Substitutions in an antibody Fv against a PepSY domain-containing protein

The target, a PepSY domain-containing protein from Pseudomonadota: MKMPLILLAASLSLGAAGPASASDDDCTVPMAQWQPRKAVQTMAETKGWTVRRIKIDDGCYEIKGRDAQGRAIEVKVDPATLEIVEFEFDD

The starting Fv: VH: EVQLLESGGGLVQPGGSLRLSCAASGFTFKDYAMSWVRQAPGKGLEWVSAIRAKSGYTYYADSVKGRFTISRDNSKNTLYLQMNSLRAEDTAVYYCVKDYKSGDSSLRMILGSWGRGTTVTVSS VL: QSVLTQPPSVSEAPGQRVTIACSGSSSNILFYSVSWYQQLPGKAPTLLIYYSNKRPSGVSDRFSGSKSGTSASLAISGLQSEDEADYYCAAFDDSLGYLVFGGGTKVTVL

Computed backbone of the complex, before any changes:
């Protein structure tokens, strides 16, 4: 009946961490502040992009698709502000 | 402490070639994208080129495409810029720049740590 | 001409607040994060602001960044003589496919 308290878990986590900040997620927005996936889709369509897929990566939304010229793109978007934080041409 | 030490600058005639080097220390070189940024005398900053950490994919400003080649040697913690077909407008201080965050991204040109620069002068 | 437009200079008295505008377009600032760089006289630039409003460790909270539409702004509060420098905004431009800078703004402390 003894619940291990959060204090025990906190001790554990602190001892295991390497320099977590060096590999930090690109986006650190709490899920409660996230805009819906549809807002990301709409932003991409406003730029003339064709969206193949939207997923979550490194705490951000990630768009895979093509730009208006048909070039393959991979884009990370801040889930609260919809600001593009990473943009990559795959080709 | 991050250190970036550029070398290889100098005086060269138009049409000539020069190779810049940047010796890096104080961080895990292979984990960071690297960039070159230049500044002509009395002018603003101009992004020149970048190379990704993992993929090694390279990017160039339109003003240098086909003439400049960025490369890196992770075993020597060294970034390079081979500059060919040099023009008077390439005259500038060239800065070696480490990305602020580790990993691969074309937008990861957050220009986190800068060297002191090396001067390239292209003149007859 | 710079892709991003900044005023060539701004000045203000010590202790006051100064703002530096950086005007862009839908190819850059509207969708992409802005970074700001400080270049003290005779020195290499240093990173001041990234992701439009975040400060690296060691940068004073007197520096703040913001963004609205196609424009970004750097504010310096409590202006000090050591803030005299050139300041550059930068952003990715998806039409060019690489990072672009503003033309720079010289801050003078009166």
């Amino acid at each position: 009946m003894k619940m291990p308290l959060i204090l025990l878990a906190a001790s554990l986590s602190l001892g295991a961490a390497g320099p977590a900040s060096a590999s930090d997620d690109d986006c650190t927005v709490p899920m409660a502040q996230w805009q819906p996936r549809k807002a990301v889709q709409t932003m991409a369509e406003t730029k003339g992009w064709t969206v193949r897929r939207i997923k979550i990566d490194d705490g951000c939304y990630e768009i895979k698709g093509r730009d208006a010229q048909g070039r393959a793109i991979e884009v990370k978007v801040d889930p609260a502000t919809l600001e593009i934080v990473e943009f990559e041409f795959d080709d | 402490e991050v250190q970036l030490l550029e070398s290889g600058g100098g005086l060269v005639q138009p049409g000539g070639s020069l190779r810049l080097s940047c010796a890096a220390s104080g961080f895990t070189f292979k984990d960071y994208a690297m960039s070159w940024v230049r500044q002509a005398p009395g002018k603003g900053l101009e992004w020149v080129s970048a190379i990704r950490a993992k993929s090694g994919y390279t990017y160039y400003a339109d003003s240098v495409k086909g003439r400049f080649t960025i490369s890196r040697d992770n075993s020597k913690n060294t970034l390079y810029l081979q500059m060919n077909s040099l023009r008077a407008e390439d005259t500038a201080v060239y800065y070696c720049v480490k990305d602020y965050k580790s990993g691969d991204s074309s937008l990861r040109m957050i220009l986190g740590s800068w060297g002191r620069g090396t001067t390239v002068t292209v003149s007859s | 001409q710079s892709v991003l437009t900044q005023p060539p200079s701004v000045s203000e008295a010590p202790g006051q607040r100064v703002t530096i505008a950086c005007s862009g377009s839908s190819s850059n600032i509207l969708f992409y994060s802005v970074s700001w760089y400080q270049q003290l006289p005779g020195k290499a630039p240093t990173l001041l602001i990234y992701y439009s409003n975040k400060r690296p460790s060691g940068v004073s909270d007197r520096f703040s960044g913001s963004k609205s539409g196609t424009s970004a702004s750097l504010a310096i509060s409590g202006l000090q003589s050591e803030d005299e420098a050139d300041y550059y905004c930068a952003a990715f431009d998806d039409s060019l496919g690489y990072l672009v800078f503003g033309g720079g703004t010289k801050v003078t402390v009166l």

HC and LC denote the antibody's heavy and light chains, each numbered sequentially. The site centres on a target strand, E83 to F89, where acidic and hydrophobic side chains mix. Around it lie target M43 and K47 on a helix, R71 on another strand, and D26 and T28 in a loop. All structures and effects described here are computed from models of the interface, not measured. Each step modifies the parent, meaning the best design so far.

1. HC R52Y, in CDR-H2, is predicted to be harmful. The arginine forms a salt bridge with target E88, while tyrosine finds no lasting partner. Losing a positive charge beside this acidic strand is the likely cost.

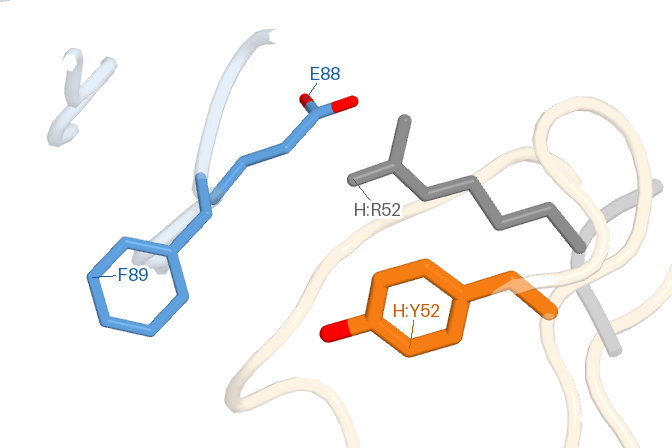
HC R52Y near target E88 and F89, with the old side chain gray, the new one orange and target residues blue. The close-ups each come from a single predicted structure, whose polar contacts are dashed; the discussion ignores those that don't recur across predictions.

2. For HC R108K/LC F31R, the predicted effect is strongly negative. In the parent, HC R108 in CDR-H3 pairs with target D26 and E86. LC F31 in CDR-L1 rests against target M43 and K47 and shares a backbone hydrogen bond with I84. The variant cannot be placed reliably, and this step alone does not separate the two substitutions.

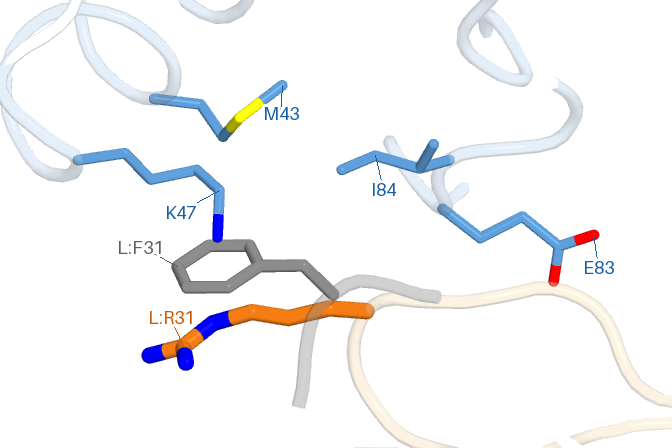
LC F31R with target M43, K47, E83 and I84.

3. LC F31N/S33D is predicted to be harmful. Both CDR-L1 positions normally bond backbone to backbone with target I84, and LC S33 also lies against target E83. The new binding geometry is uncertain, but asparagine gives up an aromatic surface and aspartate would bring acid next to acid, so either could contribute.

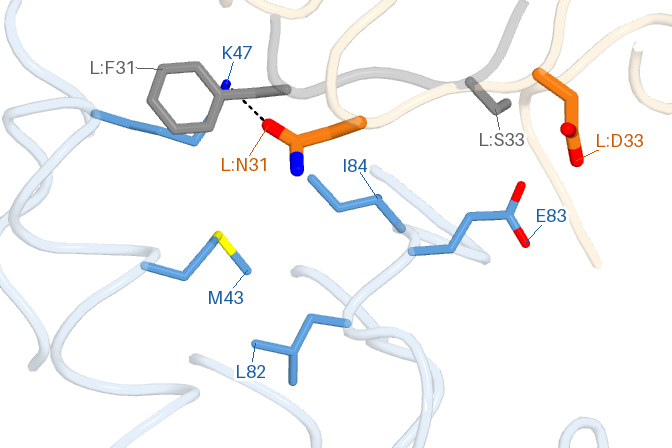
LC F31N/S33D with target M43, K47, L82, E83 and I84.

4. LC Y51P/D94F has a strongly negative predicted effect. It removes the CDR-L2 ring that covers target V85 and the CDR-L3 charge that pairs with target K47. Proline may also distort its loop, though there is no dependable model of the complex to show which change matters more.

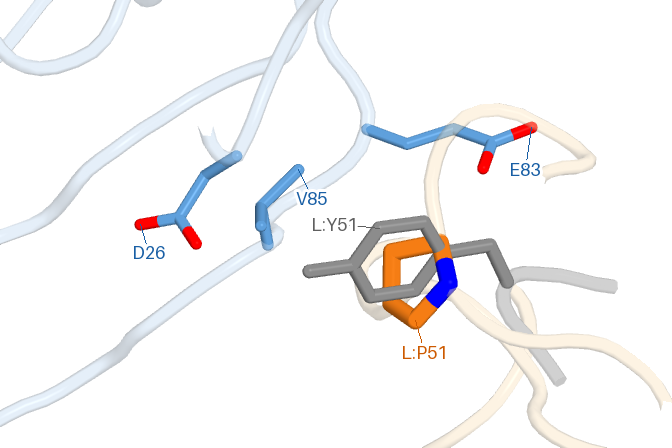
LC Y51P with target D26, E83 and V85.

5. LC F31R alone is predicted to be very harmful, and it yields no trustworthy binding geometry. A positive side chain probably makes a poor replacement for a ring lying on target M43 and the similarly positive K47. This substitution could account for step 2 by itself, leaving the effect of HC R108K unknown.

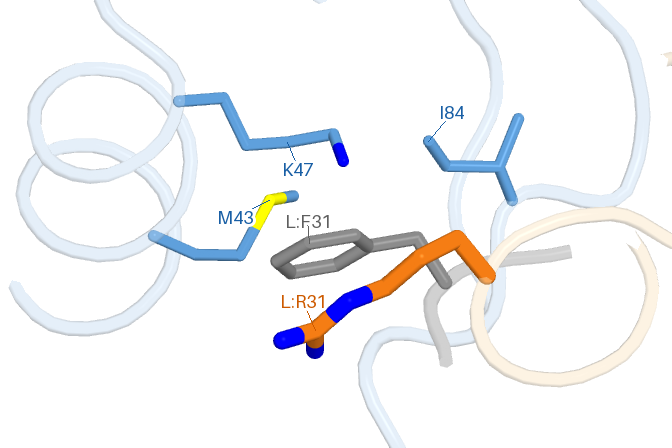
LC F31R with target M43, K47 and I84.

6. With HC R52E/LC Y32R, the predicted effect is strongly negative. The first reverses the charge facing target E88, and the second replaces a CDR-L1 ring nestled against target I84 and F87. Repulsion and lost hydrophobic packing are both plausible, but the variant's placement is too uncertain to tell.

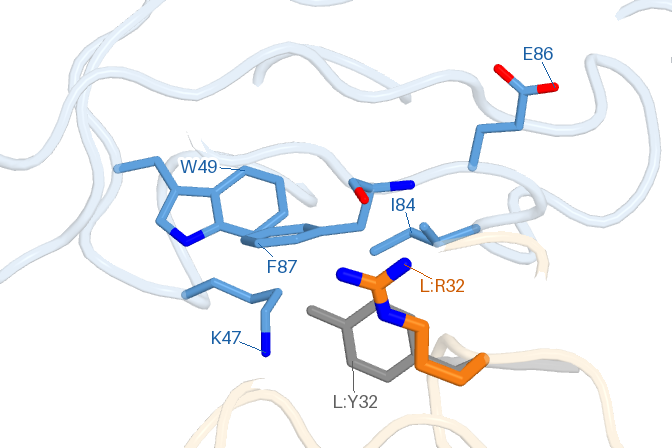
LC Y32R, laid onto the parent's pose, with target K47, W49, I84, E86 and F87.

7. LC D94E is predicted to be harmless, with no clear gain, so the parent stays. Glutamate keeps the salt bridge to target K47, although the LC S33 backbone loses its hydrogen bond to target E83. The position appears to accept either length of acid.

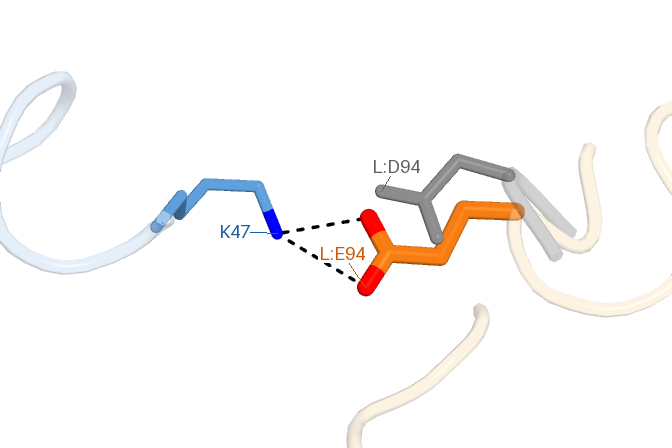
LC D94E with target K47.

8. LC D94R is predicted to be very harmful. A positive charge replaces the acidic partner of target K47, and no convincing complex emerges. Together with step 7, this suggests that negative charge is what matters here.

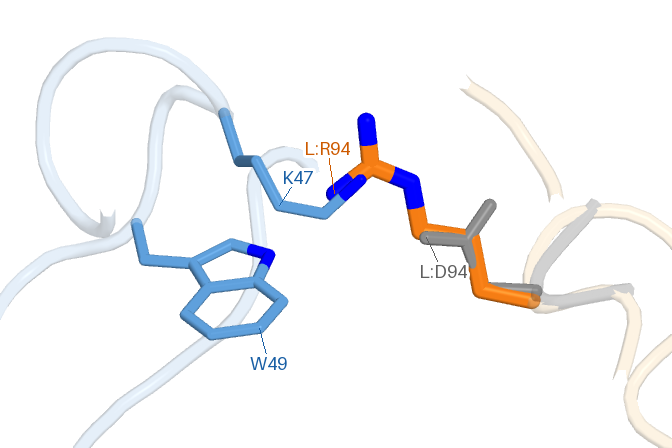
LC D94R, laid onto the parent's pose, with target K47 and W49.

9. The predicted effect of LC S52D, in CDR-L2, is negative. Serine hydrogen-bonds to target E83, whereas aspartate holds no stable contact and probably repels it. The Fv shifts, and LC S33 loses its packing against target E83 and its backbone bond to I84. New contacts from LC S26 to target K47 and LC D94 to target F87 apparently do not compensate.

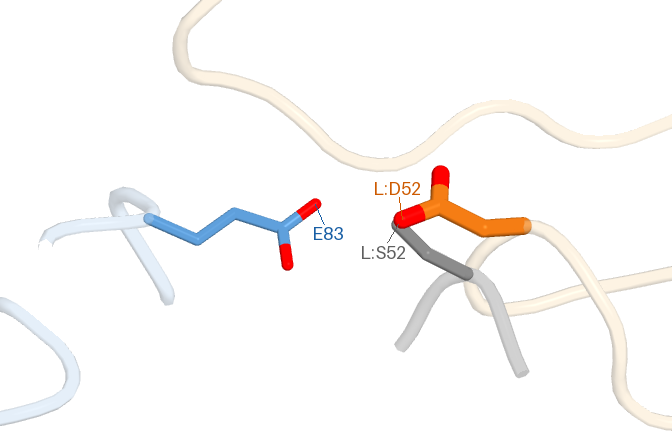
LC S52D with target E83.

10. LC Y51W/D94V is predicted to be harmful. Tryptophan retains the contact with target V85 and also reaches D26 and C27, but valine gives up the salt bridge to target K47. LC F31 also leaves target M43, and LC S33 loses its backbone bond to target E83. The missing acid may outweigh the broader packing, though tryptophan is not tested alone.

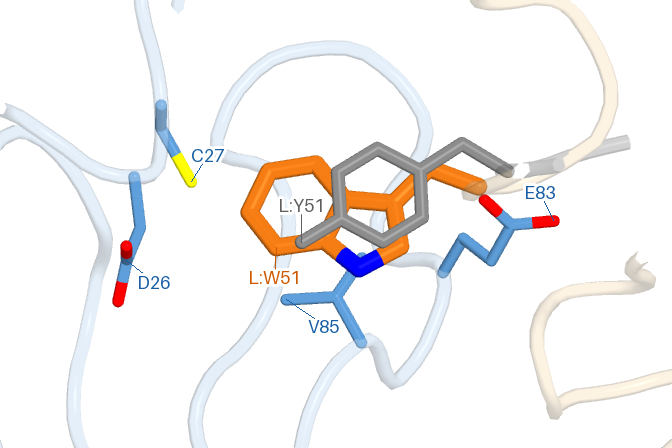
LC Y51W with target D26, C27, E83 and V85.

11. HC Y57L, in CDR-H2, is predicted to be helpful and joins the parent. Either side chain only grazes target D91, so local contacts do not explain the gain. Elsewhere, LC Y51 acquires a hydrogen bond to target E86 while LC S33 loses its backbone bond to target E83, which may point to an indirect adjustment.

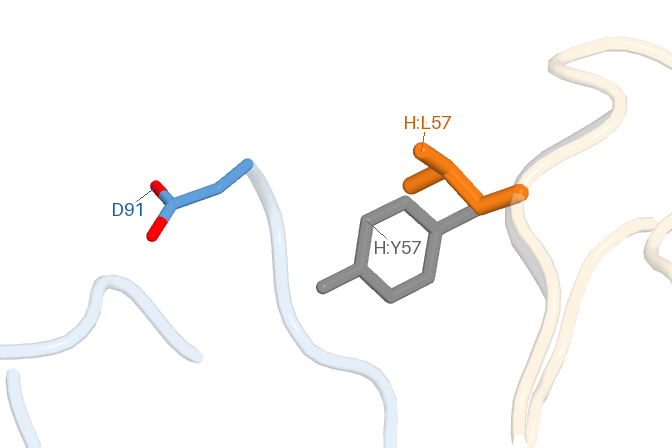
HC Y57L with target D91, the old binder laid onto the new pose.

12. LC K54R, in CDR-L2, has a negative predicted effect. Both residues merely brush target T28, but the Fv moves, breaking the packing of LC S33 against target V85 and the bond from LC Y51 to target E86. The bulkier arginine seems to disturb its neighbours despite conserving the charge.

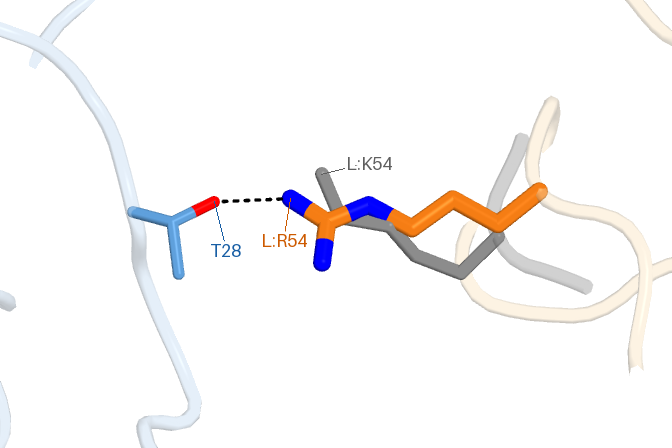
LC K54R with target T28.

13. For LC F92Y, in CDR-L3, the predicted effect is positive, and it is carried forward with HC Y57L. Phenylalanine sits against target F87, while the more polar tyrosine keeps no regular contact with the target. The contacts do not account for this improvement.

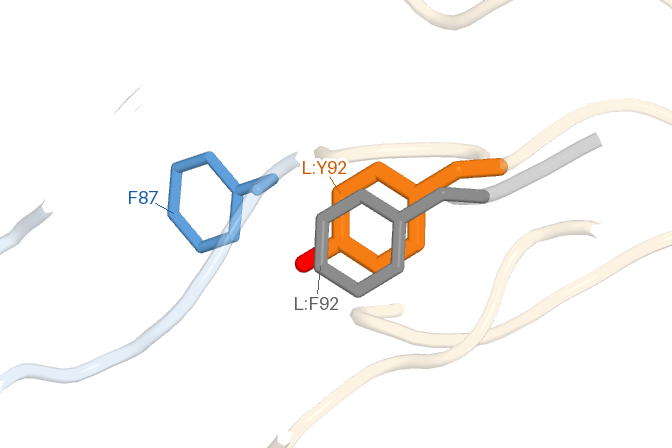
LC F92Y with target F87.

14. LC Y32F is predicted to be harmful. In this parent the tyrosine lies against target K47 and I84, whereas phenylalanine contacts I84 and F87. The hydroxyl may help orient the ring toward the target helix, although it shows no hydrogen bond to the target.

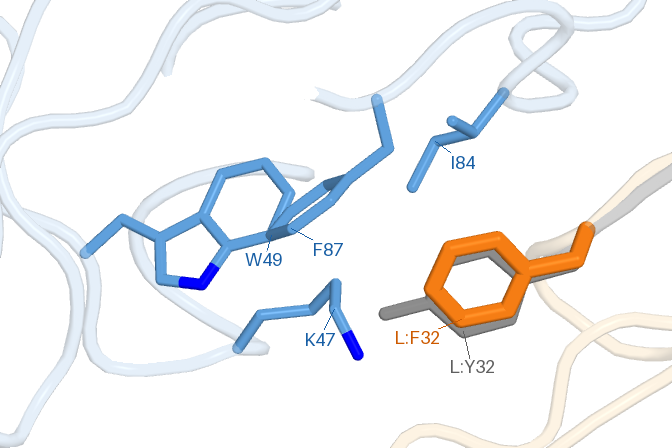
LC Y32F with target K47, W49, I84 and F87.

15. LC S52H has a strongly negative predicted effect. Histidine presses against target E83 in place of serine's hydrogen bond, and the Fv repositions. LC S33 loses its packing with target E83 and V85, as does LC Y51 with target D26, while LC S26, F31 and D94 gain contacts. Taken with step 9, this suggests that a small, neutral hydrogen-bond donor fits best.

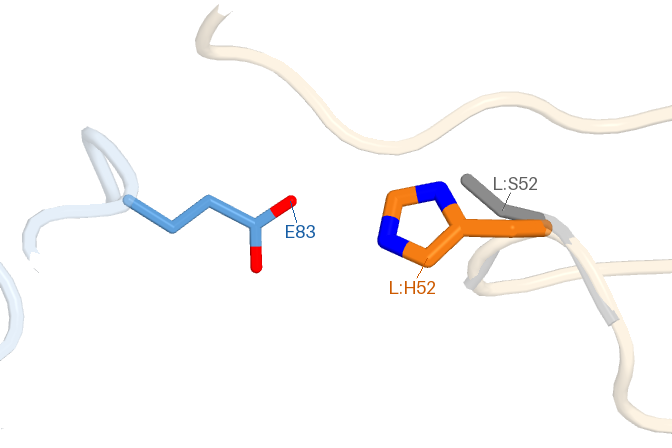
LC S52H with target E83, the old binder laid onto the new pose.

16. LC Y51S is predicted to be very harmful. The parent's tyrosine covers target D26 and V85 and hydrogen-bonds to E86. Serine only skims target E83, and the binding geometry changes. A hydroxyl is apparently of little use here without the ring's surface and reach.

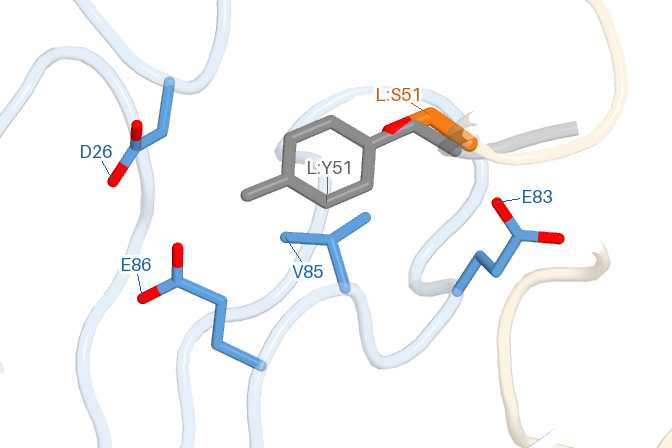
LC Y51S with target D26, E83, V85 and E86.

17. The predicted effect of HC S105V, in CDR-H3, is negative. Serine makes only glancing contact with target F87 and E88, as valine does with E86 and E88. A hydrophobic group may be unwelcome among these acids, but such faint contacts explain little.

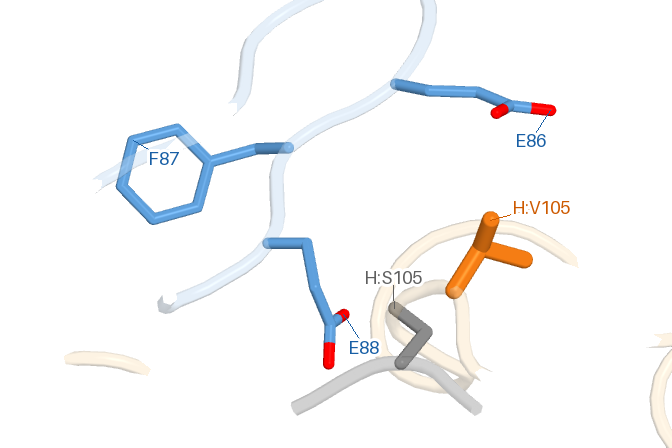
HC S105V with target E86, F87 and E88.

18. HC R108S/LC G97E is predicted to be helpful, and both are kept. In this parent, HC R108 has already lost its starting salt bridges and just grazes target E88; serine makes no lasting contact. In CDR-L3, glutamate replaces an unengaged glycine and forms a salt bridge with target R71 as the Fv shifts. That new pair is a plausible benefit, but neither substitution is tested alone.

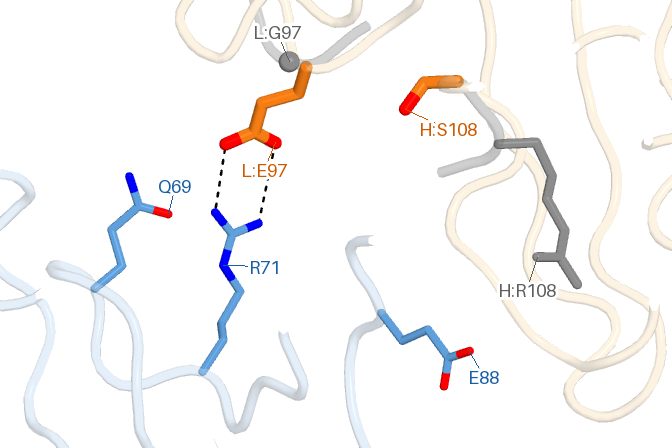
HC R108S/LC G97E with target Q69, R71 and E88.

The best design carries HC Y57L/R108S and LC F92Y/G97E. It is predicted to be far better than the start, with a confidently modelled interface.

Its sequence: VH: EVQLLESGGGLVQPGGSLRLSCAASGFTFKDYAMSWVRQAPGKGLEWVSAIRAKSGLTYYADSVKGRFTISRDNSKNTLYLQMNSLRAEDTAVYYCVKDYKSGDSSLSMILGSWGRGTTVTVSS VL: QSVLTQPPSVSEAPGQRVTIACSGSSSNILFYSVSWYQQLPGKAPTLLIYYSNKRPSGVSDRFSGSKSGTSASLAISGLQSEDEADYYCAAYDDSLEYLVFGGGTKVTVL

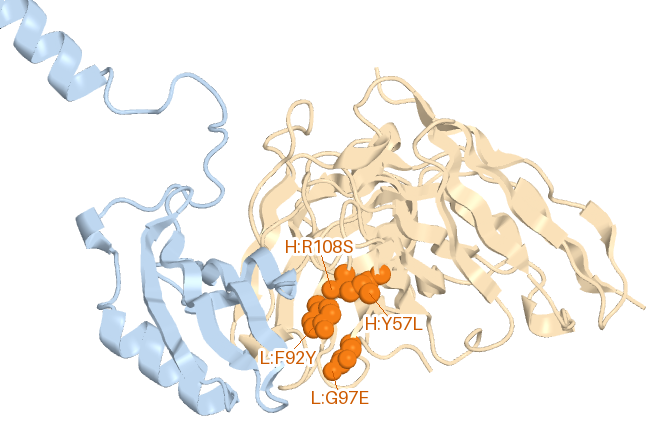
The final complex, with the target pale blue, the binder pale orange and side chains that differ from the start as orange spheres.

The predictions favor an interface carried mainly by the light chain around target E83 to V85. They favor aromatic rings at LC F31, against target M43 and K47, and at LC Y51, against target D26 and V85, with tyrosine preferred over phenylalanine at LC 32. Small serines suit LC 33 and 52 beside target E83, and the backbones of LC F31 and S33 pair with target I84.

Around that core, they favor complementary charges: either acid at LC 94 for target K47, framework LC K67 for target E83, and possibly LC E97 for target R71. In the final model, HC R52 bonds to the backbone of target F89, HC K101 pairs with target D26, and HC M109 rests on target V85, though the latter two positions and LC K67 are never varied. HC L57 and LC Y92 are favored despite little direct contact. The changes to avoid are positive charge facing target K47, acid or bulk at LC 52, loss of the rings at LC 31 and 51, tyrosine at HC 52, valine at HC 105 and arginine at LC 54.